# Mutating a minibinder against a Pseudomonas conjugal transfer protein

Our starting design was a helical minibinder of 93 residues, with no convincing placement on its target, a TrbM/KikA/MpfK family conjugal transfer protein from Pseudomonas. Every structure and binding effect here was computed rather than measured.

The target: MKFNRVIAGAMLAGLFALPMPSWADDPCEVTLCMWGAFNGVRPSECSSSYKKYFSIIKKKRGKIRWDQTADAREQYLSKCPTAEKDPINKIQSKFGKALG

The starting binder: DDEEIEEMIAILKQAIKIVESLIKEVKKKGDDEKHKKIIEALKGLKVFLRFDLKLNKAMKKAGKKEKKKLKRLAKLAEKLIGEQIEKLAKMMS

Backbone model:
Amino acid sequence: MKFNRVIAGAMLAGLFALPMPSWADDPCEVTLCMWGAFNGVRPSECSSSYKKYFSIIKKKRGKIRWDQTADAREQYLSKCPTAEKDPINKIQSKFGKALG
Amino acid sequence: DDEEIEEMIAILKQAIKIVESLIKEVKKKGDDEKHKKIIEALKGLKVFLRFDLKLNKAMKKAGKKEKKKLKRLAKLAEKLIGEQIEKLAKMMS
Repeated sequence: MKFNRVIAGAMLAGLFALPMPSWADDPCEVTLCMWGAFNGVRPSECSSSYKKYFSIIKKKRGKIRWDQTADAREQYLSKCPTAEKDPINKIQSKFGKALG
Repeated sequence: DDEEIEEMIAILKQAIKIVESLIKEVKKKGDDEKHKKIIEALKGLKVFLRFDLKLNKAMKKAGKKEKKKLKRLAKLAEKLIGEQIEKLAKMMS
């Protein structure tokens, strides 16, 4: 038996289920998703938001400046007017100086 | 529409009150590690509920373009609320 019908169907369904690419540019979506990650809930809809958050990196002379990186990440999340400060602080405590 | 938004606001306000009551009841039962983890998960859920409440309140004032974005964010918040409730159900079973 070839893998062809069952595996091909799953591959096609996966391709059609690909998320639209631009929603991860919203600070509110990223904050909501990162709060989910803090709580151990990680729906697939949040994958692009995780990528956006962790892509915020400040470098100097090729080295990551972790304090500046954490500050930039906090500033980005704080652009969301519906986000609360204490959840943002908790997100930053866990993820602000991490790569993933 | 606006009627659905108002209904959701009322539901979210009541859900927050219920979560606050659950936190109090769990605190009464003890302060061991399991009770502390349940309280933290309930506090996390309350943040999600307040986030969704603020999104729905913003939808009432929003124009058509912004309302569409806020609805998408609210749907994401509601999915996360559902997953957190499922997590709590497992922790409390």

Each round mutated the best design so far, which I'll call the parent sequence.

## Round 1: I18T

The I18T variant gained predicted affinity and became the parent sequence. The binder now had a credible pose, although T18, in helix 1, made no lasting contact with the target, so the effect was presumably indirect.

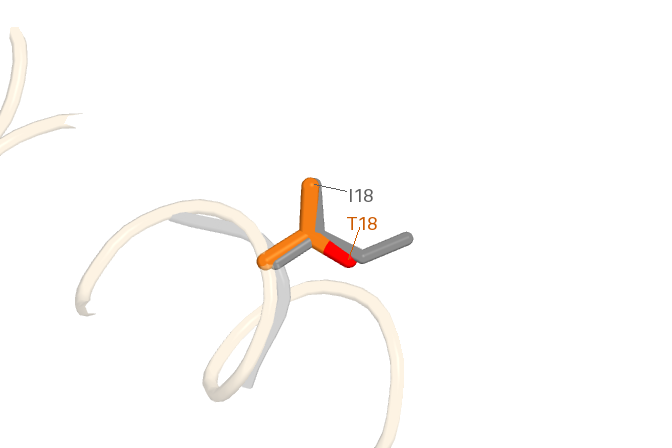
I18T, with no target residue near enough to draw; close-ups show old side chains in gray, new ones in orange and target residues in blue. The close-ups each come from a single predicted structure, whose polar contacts are dashed; the discussion ignores those that don't recur across predictions.

## Round 2: A77M

With A77M, predicted binding got worse. In helix 3, A77 had rested against the target's L32; with methionine, the pose became uncertain. I'd infer that there was little room for a longer side chain.

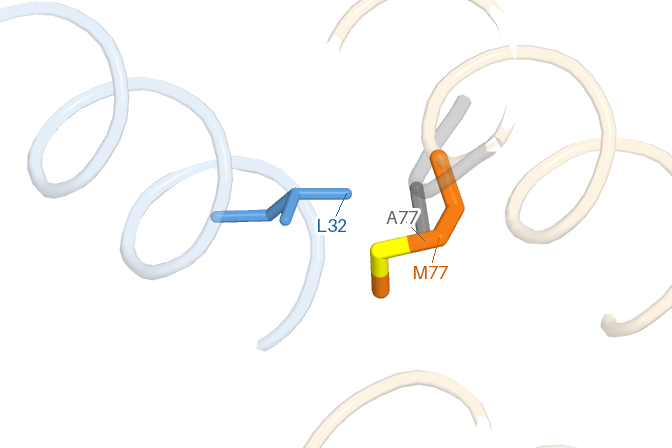
A77M beside target L32.

## Round 3: L76Q

L76Q underperformed the parent sequence in the predictions. This helix 3 leucine had lain against target E29 and L32, and glutamine left no reliable pose. A polar amide probably made a poor partner for L32.

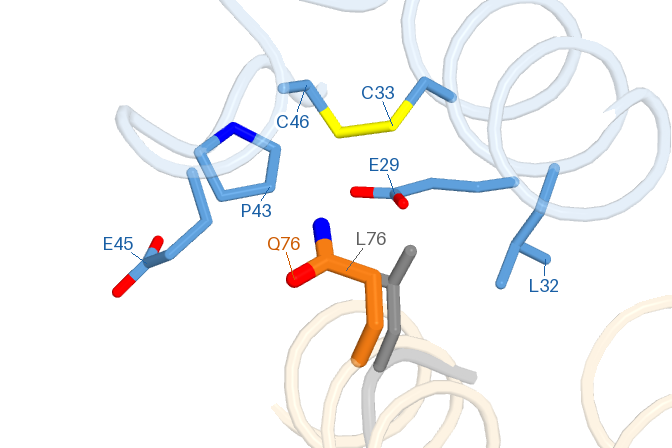
L76Q with target E29, L32, C33 and their neighbours.

## Round 4: F51H

The F51H variant's predicted affinity sank below that of the parent sequence. From helix 2, F51 had nestled among target T31, L32, C80, T82 and A83. With histidine the placement became doubtful, suggesting that this pocket preferred a larger, nonpolar ring.

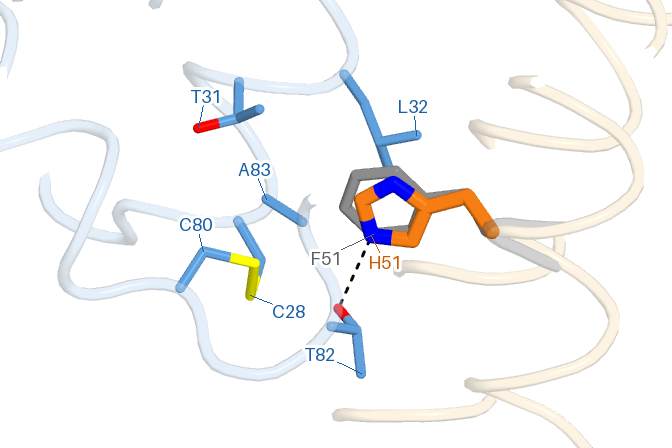
F51H among target C28, T31, L32, C80, T82 and A83.

## Round 5: E40D

Judged against the parent sequence, E40D conferred no real change in modelled binding and was set aside. The helix 2 glutamate had only grazed target N39, so the shorter aspartate had little to lose. Elsewhere, binder L73 picked up target D26.

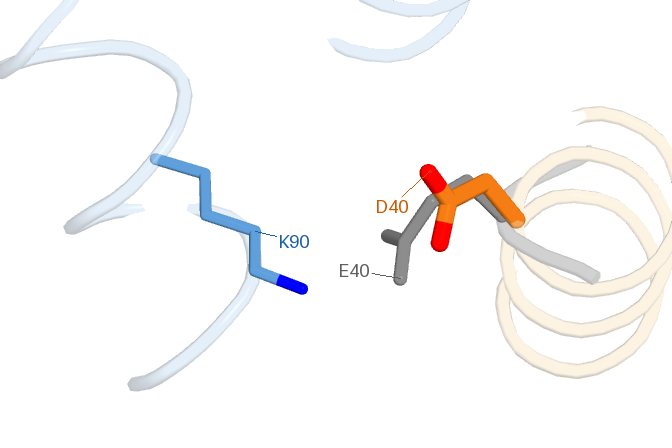
E40D with target K90.

## Round 6: I85T

The I85T variant gained predicted affinity and was carried forward. Neither side chain at this helix 3 position touched the target consistently, so the contacts don't tell us why.

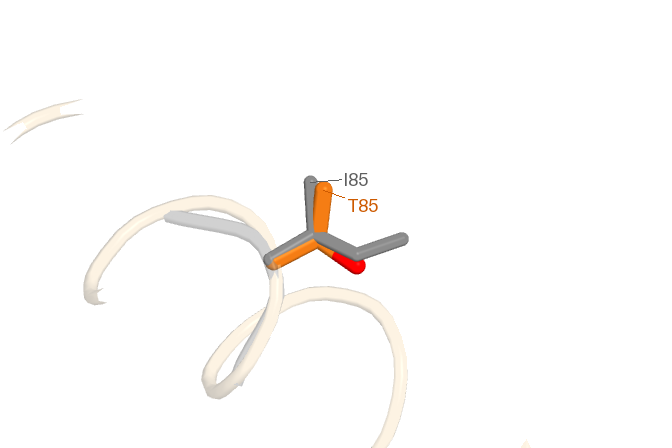
I85T, with no target residue within drawing range.

## Round 7: R50L

Now, when it came to R50L, predicted binding got worse. R50, in helix 2, had formed a salt bridge with target E84, which leucine merely brushed. Losing the charge pair was the likely cost, though binder E83 also came away from target P43.

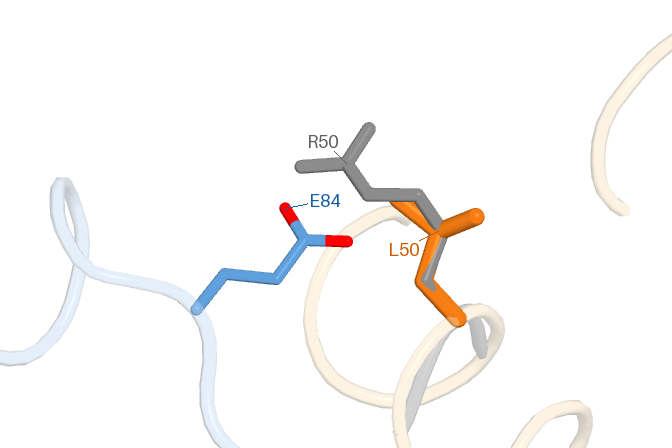
R50L near target E84, with the old binder laid onto the new pose.

## Round 8: R50N/L76T

R50N/L76T fell far short of the parent sequence in predicted binding. It removed both the arginine that paired with target E84 and the leucine that covered target E29 and L32, and no dependable pose remained. Both positions had already proved sensitive, but we can't divide the blame.

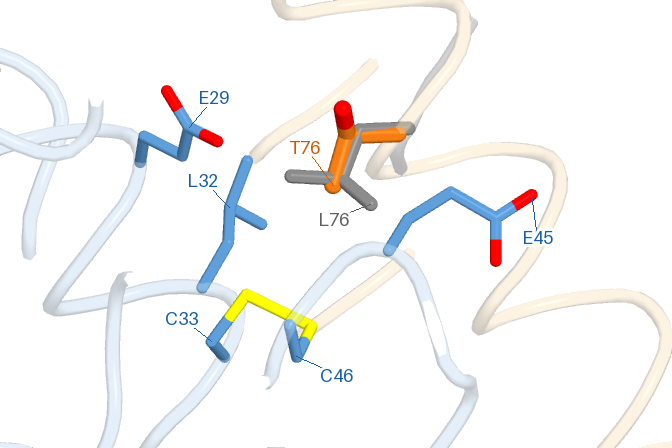
L76T near target E29, L32 and C33, with the variant laid onto the earlier design's pose.

## Round 9: K79L

The K79L variant's predicted affinity rose, making it the parent sequence. In helix 3, leucine kept lysine's packing against target P43 and E45 but gave up the salt bridge to E45. Meanwhile, binder F48 reached target L32, and binder E83 lost target P43. Nonpolar packing apparently mattered more here than charge.

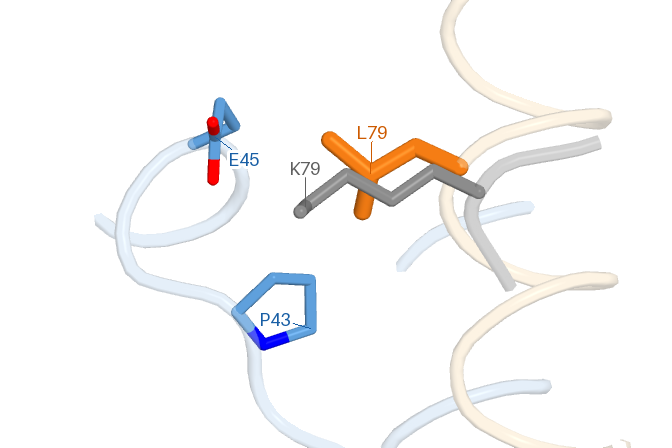
K79L against target P43 and E45.

## Round 10: R50S/E83T

Against the parent sequence, R50S/E83T diminished predicted binding. Serine lost the salt bridge to target E84, while threonine, in helix 3, preserved the contact with target V41. Binder K54 took up a bridge to E84 without rescuing the design. I suspect the missing arginine, although neither mutation was tested alone.

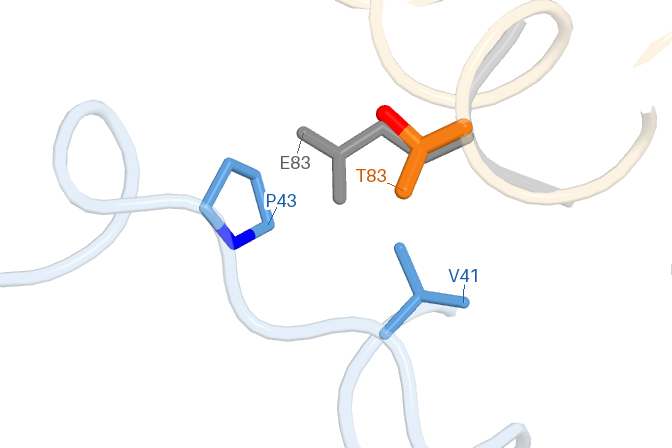
E83T with target V41 and P43.

## Round 11: K69R

The K69R variant gained a great deal of predicted affinity and was kept. Both lysine and arginine, in helix 3, formed a salt bridge with target D26, so the contacts alone don't explain the jump. Perhaps arginine's flat guanidinium group met the carboxylate with better hydrogen-bonding geometry.

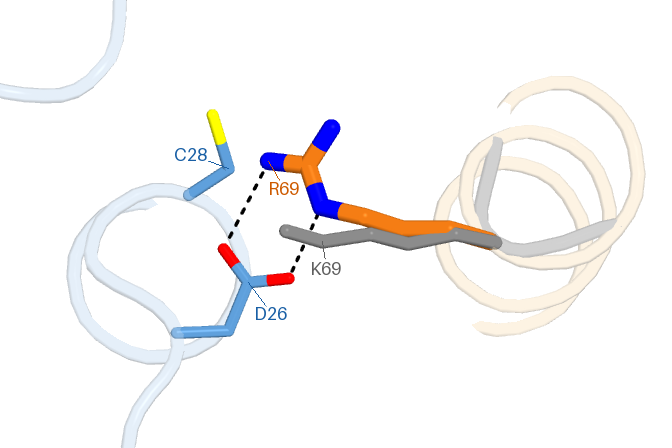
K69R with target D26 and C28.

## Round 12: F48L

With F48L, predicted binding stayed about where it was, and phenylalanine remained. This helix 2 ring had touched target L32, W35 and G36; leucine held only W35, and binder Q84 lost its hydrogen bond to target N39. Covering W35 may have been this position's main contribution.

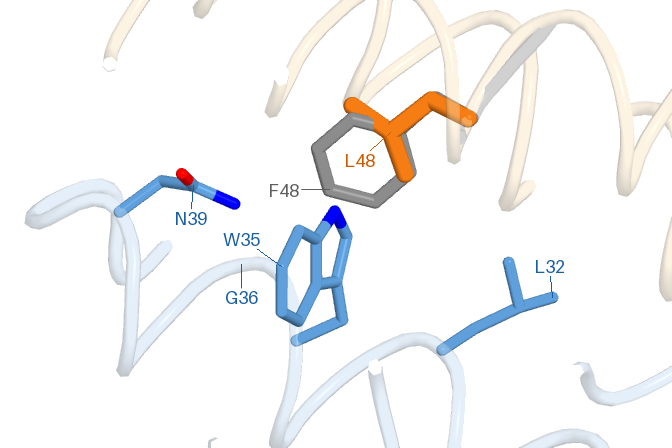
F48L with target L32, W35, G36 and N39.

## Round 13: E25G/E83M

E25G/E83M outperformed the parent sequence in the predictions, and both mutations went forward. Position 25, in helix 1, had no stable target contact before or after. M83 kept target V41 and added P43, while binder F48 also reached V41. Methionine plausibly suited that nonpolar patch better than glutamate, but this round couldn't assign the credit.

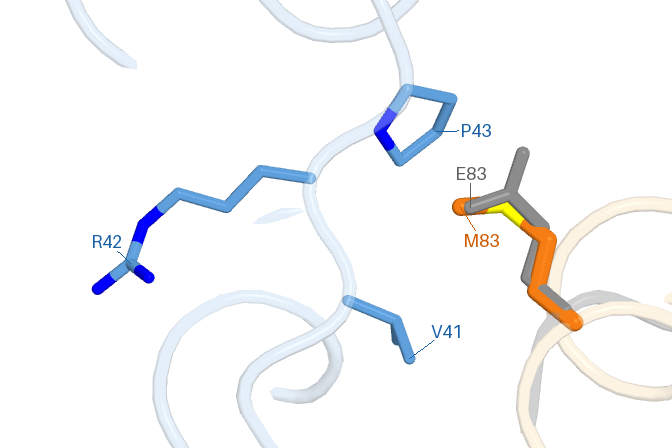
E83M beside target V41, R42 and P43.

## Round 14: I11T

The I11T variant's predicted affinity climbed above that of the parent sequence, which it replaced. Neither residue at this helix 1 site engaged the target steadily, leaving the gain unexplained by contacts.

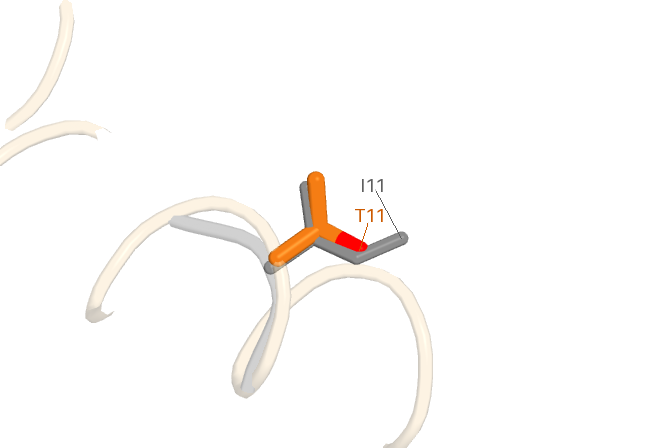
I11T, with no target residue close enough to show.

## Round 15: Q84N

Judged against the parent sequence, Q84N sharply diminished predicted binding. From helix 3, Q84 had leaned on target N39 and hydrogen-bonded to it. Asparagine touched target V41 instead, while binder F48 regained target L32. The same amide, one methylene shorter, probably couldn't reach its partner.

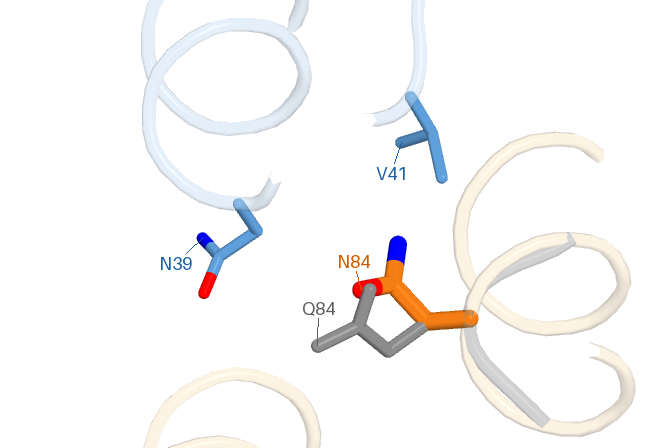
Q84N with target N39 and V41.

## Round 16: V47I

The V47I variant roughly kept its predicted affinity and wasn't adopted. Either side chain, in helix 2, sat against target W35 and P87. The extra carbon brought no evident benefit, even with a new salt bridge from binder K54 to target E84.

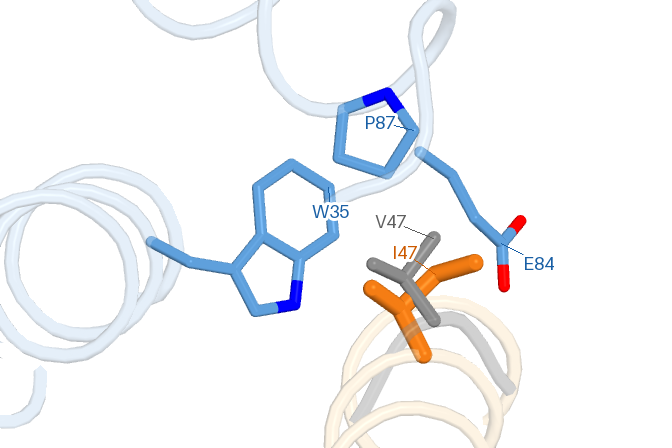
V47I with target W35, E84 and P87.

## Round 17: L55F

As for L55F, predicted binding hardly moved, so leucine stayed. The new helix 2 ring kept target T82 and added C28. Binder F48 gained target L32 and N39, and binder K54 hydrogen-bonded to the T82 backbone. However, binder F51 lost target C28 and C80, and binder L73 lost target D26, so gains and losses may have cancelled.

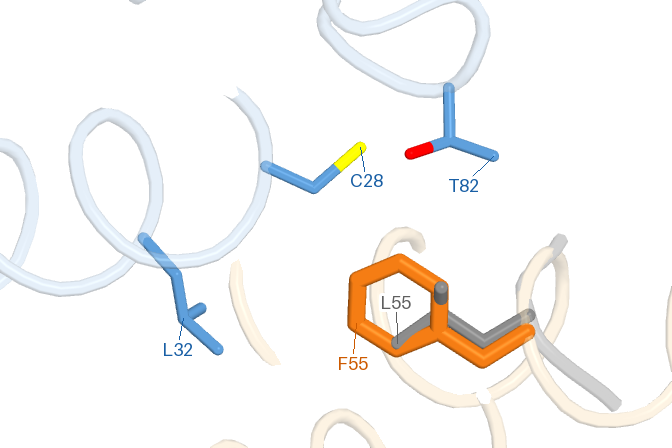
L55F with target C28, L32 and T82.

## Round 18: M83A

M83A about matched the parent sequence in predicted binding, and methionine was retained. Alanine held target V41 but let go of P43, while binder F48 picked up target L32. So methionine's reach seemed dispensable; the gain in round 13 might instead have come from removing glutamate here, or from E25G.

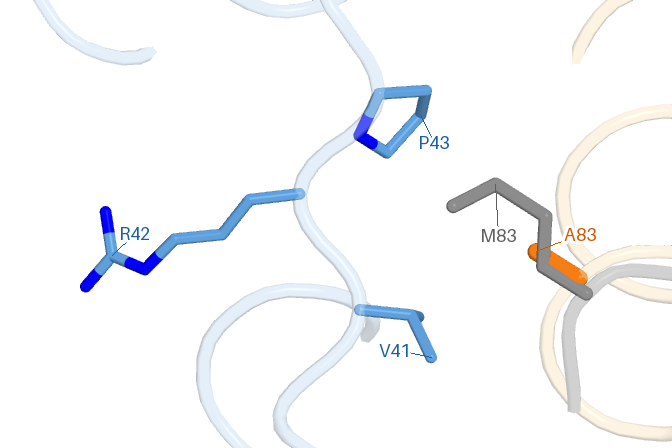
M83A beside target V41, R42 and P43.

## Round 19: L79M

The L79M variant's predicted affinity stayed about level, leaving the parent sequence in place. Methionine covered target P43 and E45 as leucine had, although binder L73 slipped off target D26. Either nonpolar side chain seemed adequate.

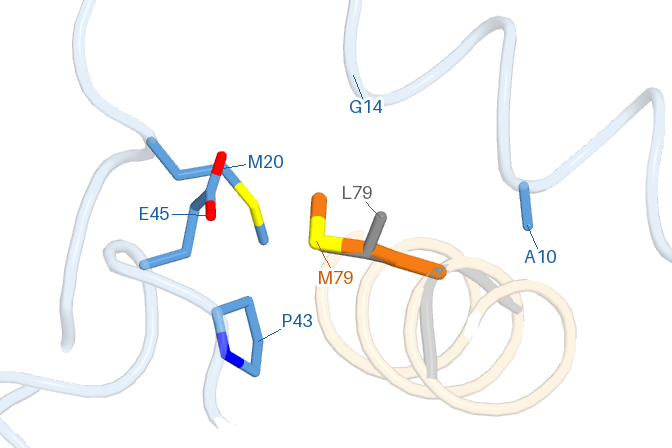
L79M with target A10, G14, M20, P43 and E45, with the old binder laid onto the new pose.

## I11T/I18T/E25G/K69R/K79L/E83M/I85T

That brings us to the best design, the one from round 14: DDEEIEEMIATLKQAIKTVESLIKGVKKKGDDEKHKKIIEALKGLKVFLRFDLKLNKAMKKAGKKEKKRLKRLAKLAELLIGMQTEKLAKMMS

Its predicted binding was far better than the starting design's, with a confidently modelled interface built from helices 2 and 3.

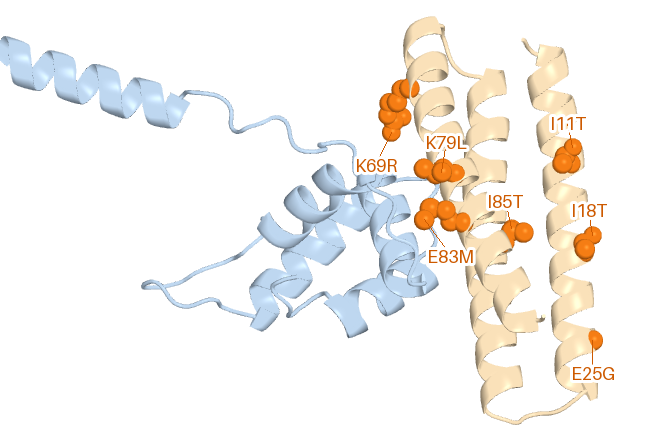
The whole final complex, with the target pale blue, the binder pale orange and side chains that differ from the start as orange spheres.

So what does this target want from a binder? The predictions favored a nonpolar centre: F51 in the pocket around target T31, L32 and A83, with L76, L80 and a small A77 against target L32. Beside it, V47 and F48 covered target W35, and positions 79 and 83 met the target's stretch from V41 to E45. Each of those flanking sites accepted another nonpolar side chain.

Around that centre, they favored long polar side chains: arginine at 69 for target D26, arginine at 50 for target E84, and glutamine at 84 for target N39. Away from the contacts, they preferred threonine to isoleucine at binder positions 11, 18 and 85, for reasons that remained unclear.

For your own binder, the predictions argued against adding polarity at 51 or 76, adding bulk at 77, removing the positive charge at 50, or shortening the amide side chain at 84.